Mutational analysis of a minibinder against a bacterial glyoxalase

A tyrosine in a target loop lay at the centre of the site, touched by two helices of a 67-residue minibinder. The target was a bacterial glyoxalase, possibly a single domain of it. All structures here were modelled, and every change in binding was predicted rather than measured.

Target sequence: MSRVFGTPRQIAYIVKDIELAMNHWIEKLDVGPFFYRERAEVVEMRYYGIPVDTFPNLSFGIANSGEMQIELIQQHDDVPTVYNAFLEHSPGGVQHTAYWTTEFDEKCRHLTDRGYVNAMDGRMGTKGRYAYFEHPQDPGNFIEISEQTGGKAEYFASVAEAARTWDGSDPIRVAGGSR

Starting binder: MSEEKRKRRKARMKVYRLARELYMAGELSPSEFWSKVPEEVKNVLSEEELEEMFRKMYKYFEEQRGR

In silico complex, binder last:
């Protein structure tokens, strides 16, 4: 684990068909249940420091594989984002790893002090912030810092608990509203 | 209308990509950027819009590099 950031808590994949991807993880890898949000409530987003003119239409699916959260992301439009930038050079796959923190500004500053660039940041609903970082010495490898406030930590814990008790039933669950 | 929005978004993505690629290579400058803007981007985005996008991105990258 990192002495500054701790253990990575999430691996995120960009996918072209999120329902097929969730079913693949459920059926072939026995990972679940997935908590599915068909349309994320994007309320803030900047791409290279520039506020987006239109919020992207994003679907999310998350499930725990032990202590690691698997995140599947599908973007349904062509709004410029790190997700669409990834798809220009890959058919899909791992886009980032994430560290979770309650010291968001401090952790983000630590990365920028060391030459990382904040490529994209924002917020979903009332939950804490996120930011994606990339370094010129390791291009294409993204690190996310995820602020664990606004109910996000509790939600992520409930996803992990569902995985611990899962018997294979009800494998895709619709995530409730903004929370 | 929808097709025109897609063309503009695609062109804007290419601008973001070019500036990012030059920055990651340590080559981002106004002269390098303008020499490498694809013609298809110039055919879709006005010179005014391109200048504004580059100005914002260049300032942002300069602020990142100053740390």
């Amino acid at each position: 684990m990192s002495r500054v950031f701790g253990t990575p808590r999430q691996i995120a994949y960009i996918v072209k068909d999120i329902e097929l991807a969730m079913n693949h993880w459920i059926e072939k890898l026995d990972v679940g249940p997935f908590f599915y949000r068909e349309r994320a409530e994007v309320v803030e987003m900047r791409y290279y420091g520039i506020p987006v003119d239109t919020f992207p239409n994003l679907s999310f699916g998350i499930a725990n594989s032990g202590e690691m959260q698997i995140e599947l992301i599908q973007q349904h439009d062509d709004v410029p984002t790190v997700y669409n930038a990834f798809l220009e050079h890959s058919p899909g796959g791992v886009q980032h790893t994430a560290y979770w923190t309650t010291e968001f500004d401090e952790k983000c500053r630590h990365l920028t002090d060391r030459g990382y660039v904040n490529a994209m940041d924002g917020r979903m609903g009332t939950k804490g912030r996120y930011a994606y970082f990339e370094h010129p010495q390791d291009p294409g490898n993204f690190i996310e810092i995820s602020e664990q406030t606004g109910g996000k930590a509790e939600y992520f814990a409930s996803v992990a608990e569902a995985a611990r008790t899962w018997d294979g039933s009800d494998p895709i669950r619709v995530a409730g509203g903004s929370r | 209308m929808s097709e025109e929005k897609r063309k503009r978004r695609k062109a804007r993505m290419k601008v973001y990509r070019l500036a990012r690629e030059l920055y990651m290579a340590g080559e981002l400058s106004p002269s390098e950027f303008w020499s490498k803007v694809p013609e298809e981007v110039k055919n879709v985005l006005s010179e005014e819009e391109l200048e504004e996008m580059f100005r914002k991105m260049y300032k942002y990258f300069e602020e990142q590099r100053g740390r």

That tyrosine, the target's Tyr48, met Tyr16 and Arg20 from binder helix 1 and Met57, Tyr60 and Phe61 from helix 4. Helix 1 also reached the target's Asp78, Pro80, Glu88 and Pro136, while helix 4 covered Val117 and Asn118. Each round mutated the incumbent, the best binder so far.

Round 1 introduced R12Y in helix 1 and scored level with the incumbent. Binder Arg12 had only grazed the target's Pro80, and the tyrosine grazed Pro80 and Asp53. Binder Arg9 lost its salt bridge to target Asp78. The ring found little to rest on at this edge of the site and was not kept.

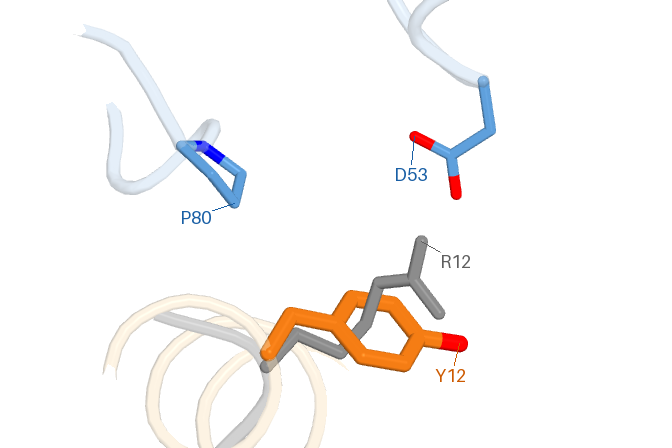
R12Y near target Asp53 and Pro80, with the old side chain in gray, the new one in orange and target residues in blue. Here and below, any dashes link polar atoms that lie close in one sampled model; a bond that most other predictions lack is treated as absent in the text.

In round 2, R6S, R9V and Y60N gave a poorer predicted binder. Ser6, like the arginine before it, only brushed the target's Asp78. Val9 still touched Asp78 but gave up the salt bridge and the contact with Val79. In helix 4, Asn60 retained the hydrogen bond to the backbone of target Asn118 but no longer packed against that residue. New salt bridges from binder Arg8 and Arg12 to target Asp53 evidently did not compensate.

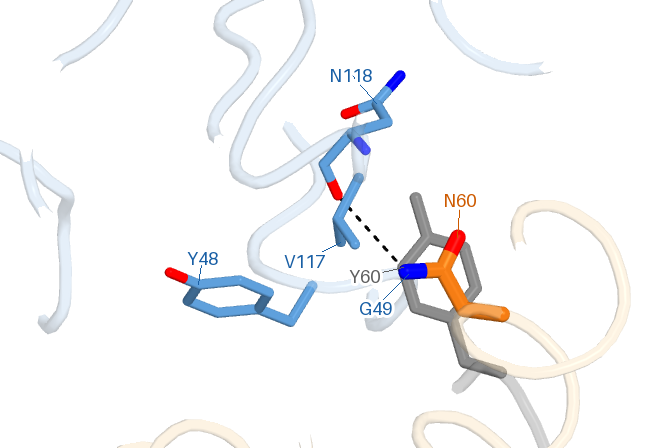
Y60N beside target Tyr48, Gly49, Val117 and Asn118.

The combination of M13E, F61Y and Q64R in round 3 scored far below the incumbent. No reliable pose emerged, so only the old contacts could be read. Binder Met13 had lain across the target's Pro80, Asn84, Ala85 and Glu88, where a glutamate might face both nonpolar surface and a like charge. Phe61 had rested on target Tyr48 and Val117, and Gln64 had hydrogen-bonded to the Asn118 backbone. Any of the three mutations could have been responsible.

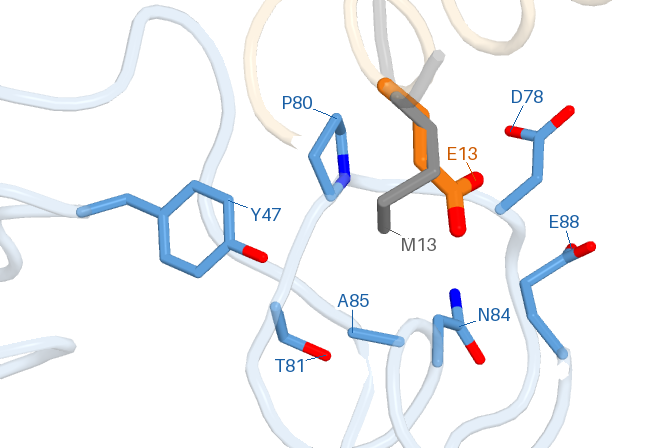
M13E with target residues including Pro80, Asn84, Ala85 and Glu88.

Round 4 paired F61W with R67M and produced a much poorer predicted binder. Trp61 still met the target's Tyr48 and Val117, while the terminal residue exchanged a faint contact with Asp113 for packing on Thr112. However, binder Met57 left Tyr48, and Gln64 lost both its Val117 contact and its hydrogen bond to Asn118. The larger ring may have displaced its neighbours in helix 4, although its effect was not isolated.

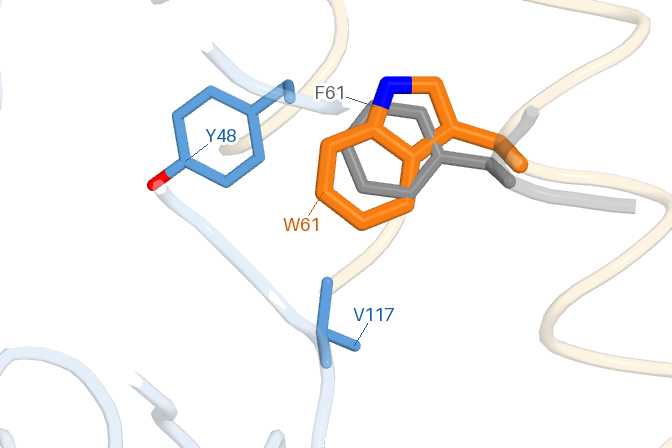
F61W next to target Tyr48 and Val117.

With Y16K and R67L, round 5 scored far below the incumbent. Binder Tyr16 had fitted among the target's Tyr47, Tyr48, Ile50 and Pro80, whereas lysine reached only Tyr47. Leu67 made no lasting contact, but the arginine had contributed little. The likelier cause was therefore the replacement of a broad ring with a thin, charged chain in a hydrophobic patch.

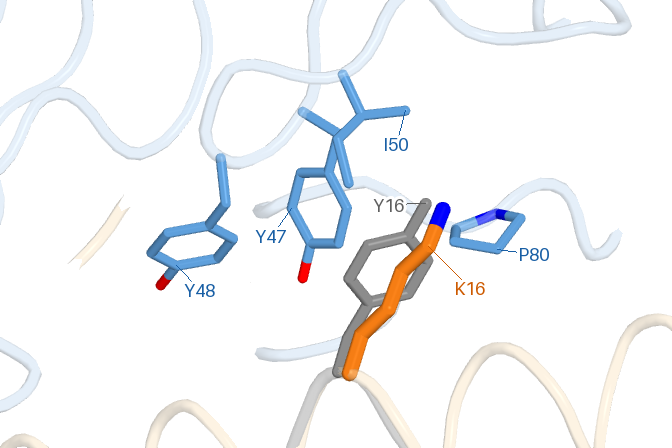
Y16K among target Tyr47, Tyr48, Ile50 and Pro80.

R6A, R17K and F61A followed in round 6, and predicted binding fell sharply. The binder could not be placed with confidence. Its Arg6 had been marginal, and lysine could in principle have preserved the salt bridge from position 17 to target Glu88. Removing the ring that covered the target's Tyr48 and Val117 was the most drastic change and a plausible, though unproven, cause.

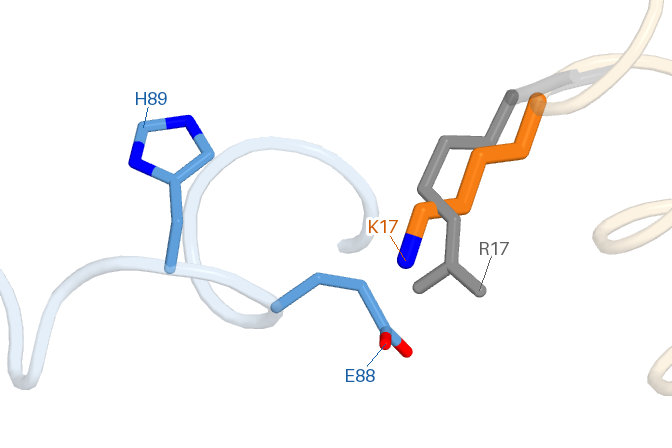
R17K near target Glu88 and His89.

Round 7, comprising R6K and F61T, yielded a far poorer predicted binder. Lys6 kept both the positive charge and the faint contact with target Asp78. Thr61, short and partly polar, lost the target's Tyr48 and scarcely reached Val117. Because so little changed at binder position 6, the result pointed mainly to the loss of the phenyl ring.

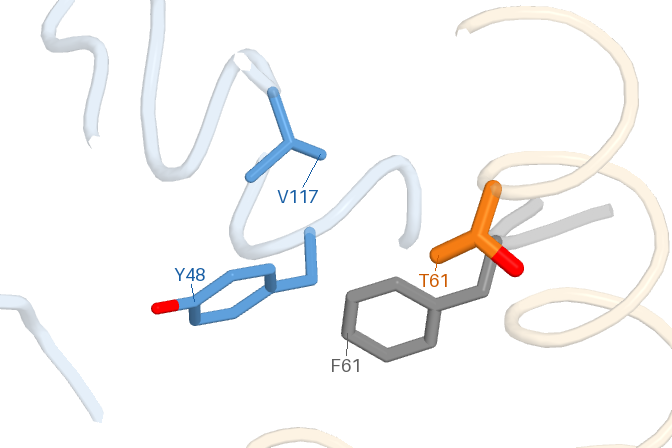
F61T beside target Tyr48 and Val117.

The round 8 variant carried R20G, E21D and F61Y and scored well below the incumbent, by a large margin. Its pose was too uncertain to interpret. Binder Arg20 had packed against target Tyr48 and formed a salt bridge with Glu134. Glycine can do neither and tends to weaken helices. Binder Glu21 had only skimmed target His89. F61Y added a hydroxyl at a nonpolar contact, but its share of the loss remained unknown.

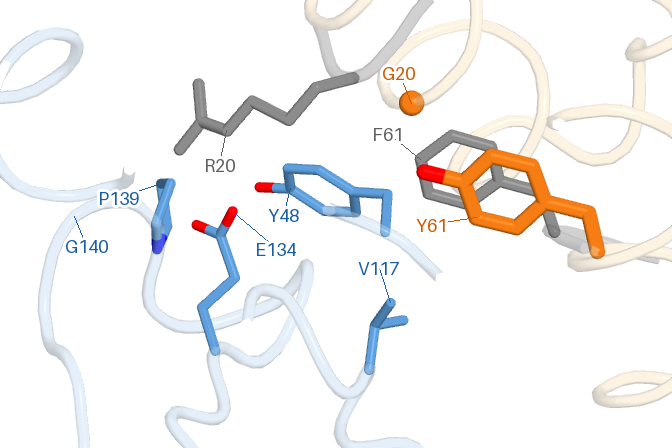
R20G and F61Y with target residues including Tyr48, Val117 and Glu134.

Round 9 tested K36Y and Q64K, which together scored below the incumbent. Position 36, in binder helix 2, had no persistent target contact before or after. Gln64 had packed against the target's Val117 and hydrogen-bonded to the Asn118 backbone, while lysine merely brushed Thr112. Those lost contacts offered the simplest explanation. The starting design remained the incumbent.

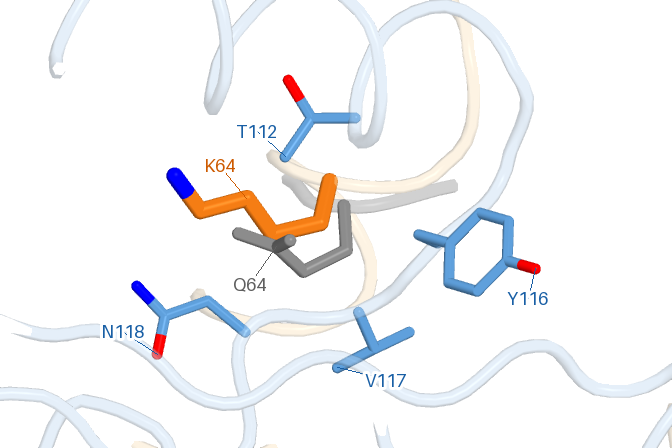
Q64K near target Thr112, Tyr116, Val117 and Asn118.

In round 10, the single mutation M24F made a better predicted binder. Met24, in helix 1, had touched the target's Glu134 and Pro136. Phenylalanine kept both and extended to His135 and Pro139. Aromatic rings pack well against prolines, which probably explained the gain. Elsewhere, the salt bridge to target Asp78 passed from binder Arg9 to Arg6, and Gln64 stopped packing on target Val117. This variant became the incumbent.

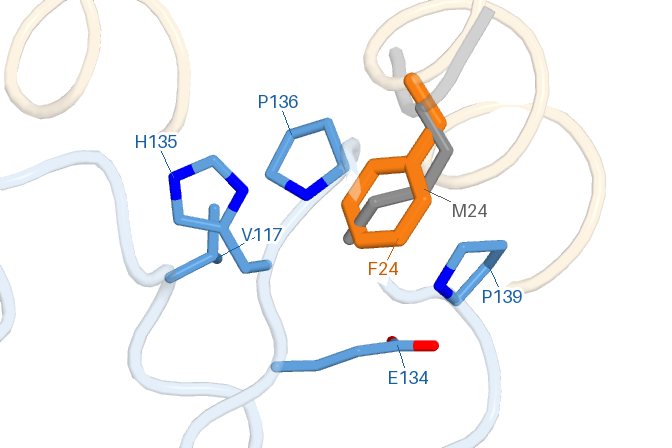
M24F with target Glu134, His135, Pro136 and Pro139.

Y16H, Y60S and F61L, combined in round 11, scored far below the new incumbent. Like lysine earlier, the smaller and more polar His16 retained only the target's Tyr47. Ser60 hydrogen-bonded to the backbone of target Tyr48 but lost the tyrosine's packing and its bond to Asn118. Leu61 made only glancing contact with Tyr48 and Val117. The three large rings around Tyr48 had been replaced at once, so the cost could not be divided among them.

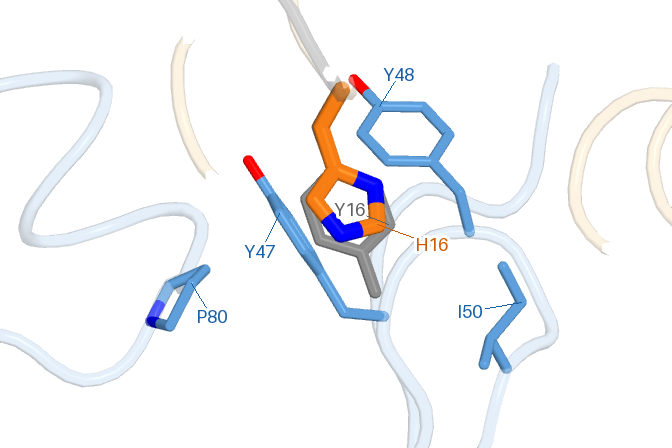
Y16H among target Tyr47, Tyr48, Ile50 and Pro80.

Round 12 brought R9N and Y16F and scored above the incumbent. Phe16 preserved the contacts with target Tyr47, Tyr48, Ile50 and Pro80, suggesting that the patch needed the ring but not its hydroxyl. Asn9 added Pro80 to its existing contacts with Asp78 and Val79. Salt bridges also appeared from binder Arg8 and Arg12 to target Asp53, and from Lys10 to Asp78. Neither mutation was tested alone, and both were carried forward.

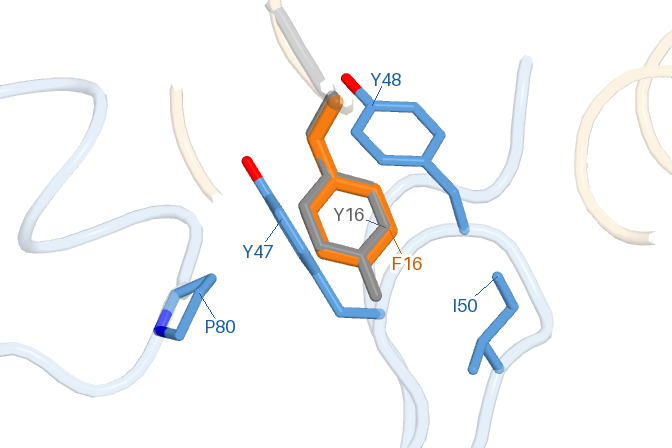
Y16F among target Tyr47, Tyr48, Ile50 and Pro80.

A much poorer predicted binder resulted from R20E, Y60L and F61L in round 13. Glu20 packed against and hydrogen-bonded to the target's Tyr48, but put a negative charge next to Glu134 where arginine had formed a salt bridge. Leu60 held on to Tyr48 while losing Gly49 and Asn118. Leu61 still touched Tyr48 and Val117. Charge repulsion and thinner packing could both have contributed.

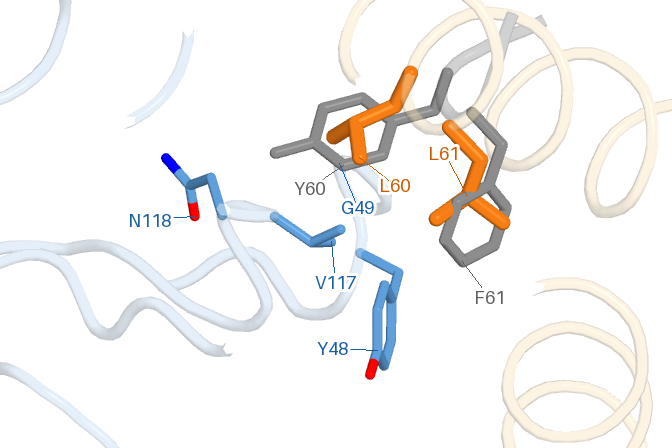
Y60L and F61L beside target Tyr48, Gly49, Val117 and Asn118.

Round 14 combined M1E, K10R and R17M, and the variant scored above the incumbent. At the binder's N-terminus, Met1 had touched target Asp77. Glu1 packed against Asp77 and Asp78 and hydrogen-bonded to the Asp78 backbone, despite the like charges. Arg10 kept the salt bridge to Asp78 and added packing there. Met17 traded the salt bridge with target Glu88 for a nonpolar contact with Ala85, and binder Lys5 gained target Thr54. The added packing may have outweighed the electrostatic costs. All three mutations were kept, with their separate effects unresolved.

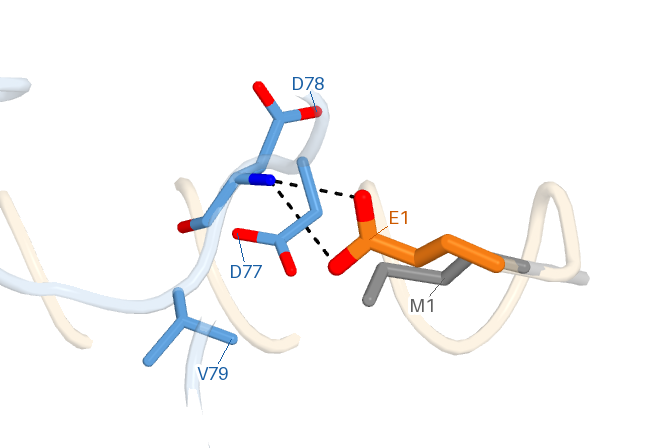
M1E near target Asp77, Asp78 and Val79.

W34M, in round 15, left predicted binding essentially unchanged. Neither side chain at this helix 2 position stayed in contact with the target. Binder Met57 regained target Tyr48, while Arg8 lost its salt bridge to Asp53 and Tyr23 left Val117. These indirect shifts had no evident net effect, and Trp34 was retained.

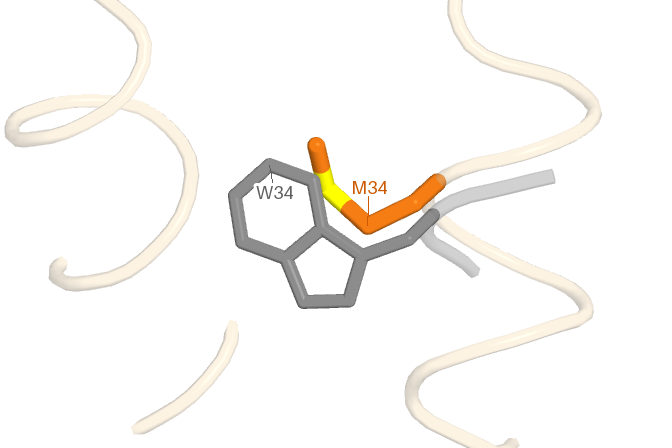
W34M, with no target residue close enough to be drawn.

In round 16, R12K, E21D and S46T scored about the same as the incumbent. Lys12 preserved the salt bridge to target Asp53, so either positive side chain appeared to serve. Binder positions 21 and 46 lay off the interface before and after. Binder Arg8 again lost its bridge to Asp53, and Tyr60 stopped packing on target Asn118. None of the mutations was adopted.

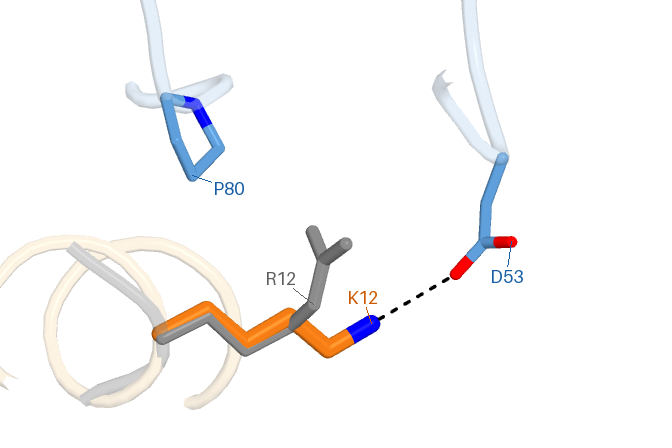
R12K near target Asp53 and Pro80.

The best design overall was that of round 14, carrying M1E, R9N, K10R, Y16F, R17M and M24F. It scored far above the starting binder, and its interface was modelled with confidence.

Final binder: ESEEKRKRNRARMKVFMLARELYFAGELSPSEFWSKVPEEVKNVLSEEELEEMFRKMYKYFEEQRGR

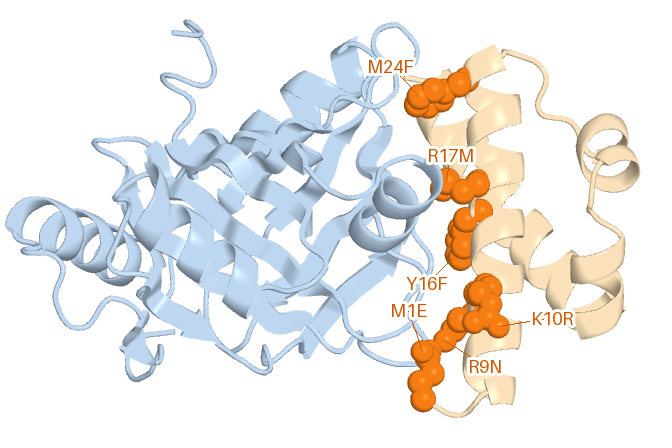
The final complex, with the target in pale blue, the binder in pale orange and side chains that differ from the start as orange spheres.

The predictions favored an aromatic core around the target's Tyr48. At binder position 16, phenylalanine or tyrosine filled the patch formed with Tyr47, Ile50 and Pro80. Tyr60 combined packing with a hydrogen bond to the Asn118 backbone, and Phe61 spanned Tyr48 and Val117. Every variant that replaced Phe61 scored far lower, although each carried other mutations. Phe24 against the target's Pro136 and Pro139 was the only gain traced to a single mutation.

Around this core, the models favored binder Arg20 paired with target Glu134, methionines at positions 13 and 17 over Ala85, and positive residues at 10 and 12 facing Asp78 and Asp53. Asn9 and Glu1 accompanied gains along the Asp78 loop, without individual proof. On this evidence, the changes to avoid were small or charged side chains at 16, loss of the ring at 60, any departure from phenylalanine at 61, an acid at 13 or 20, glycine at 20, and a positive residue in place of Gln64.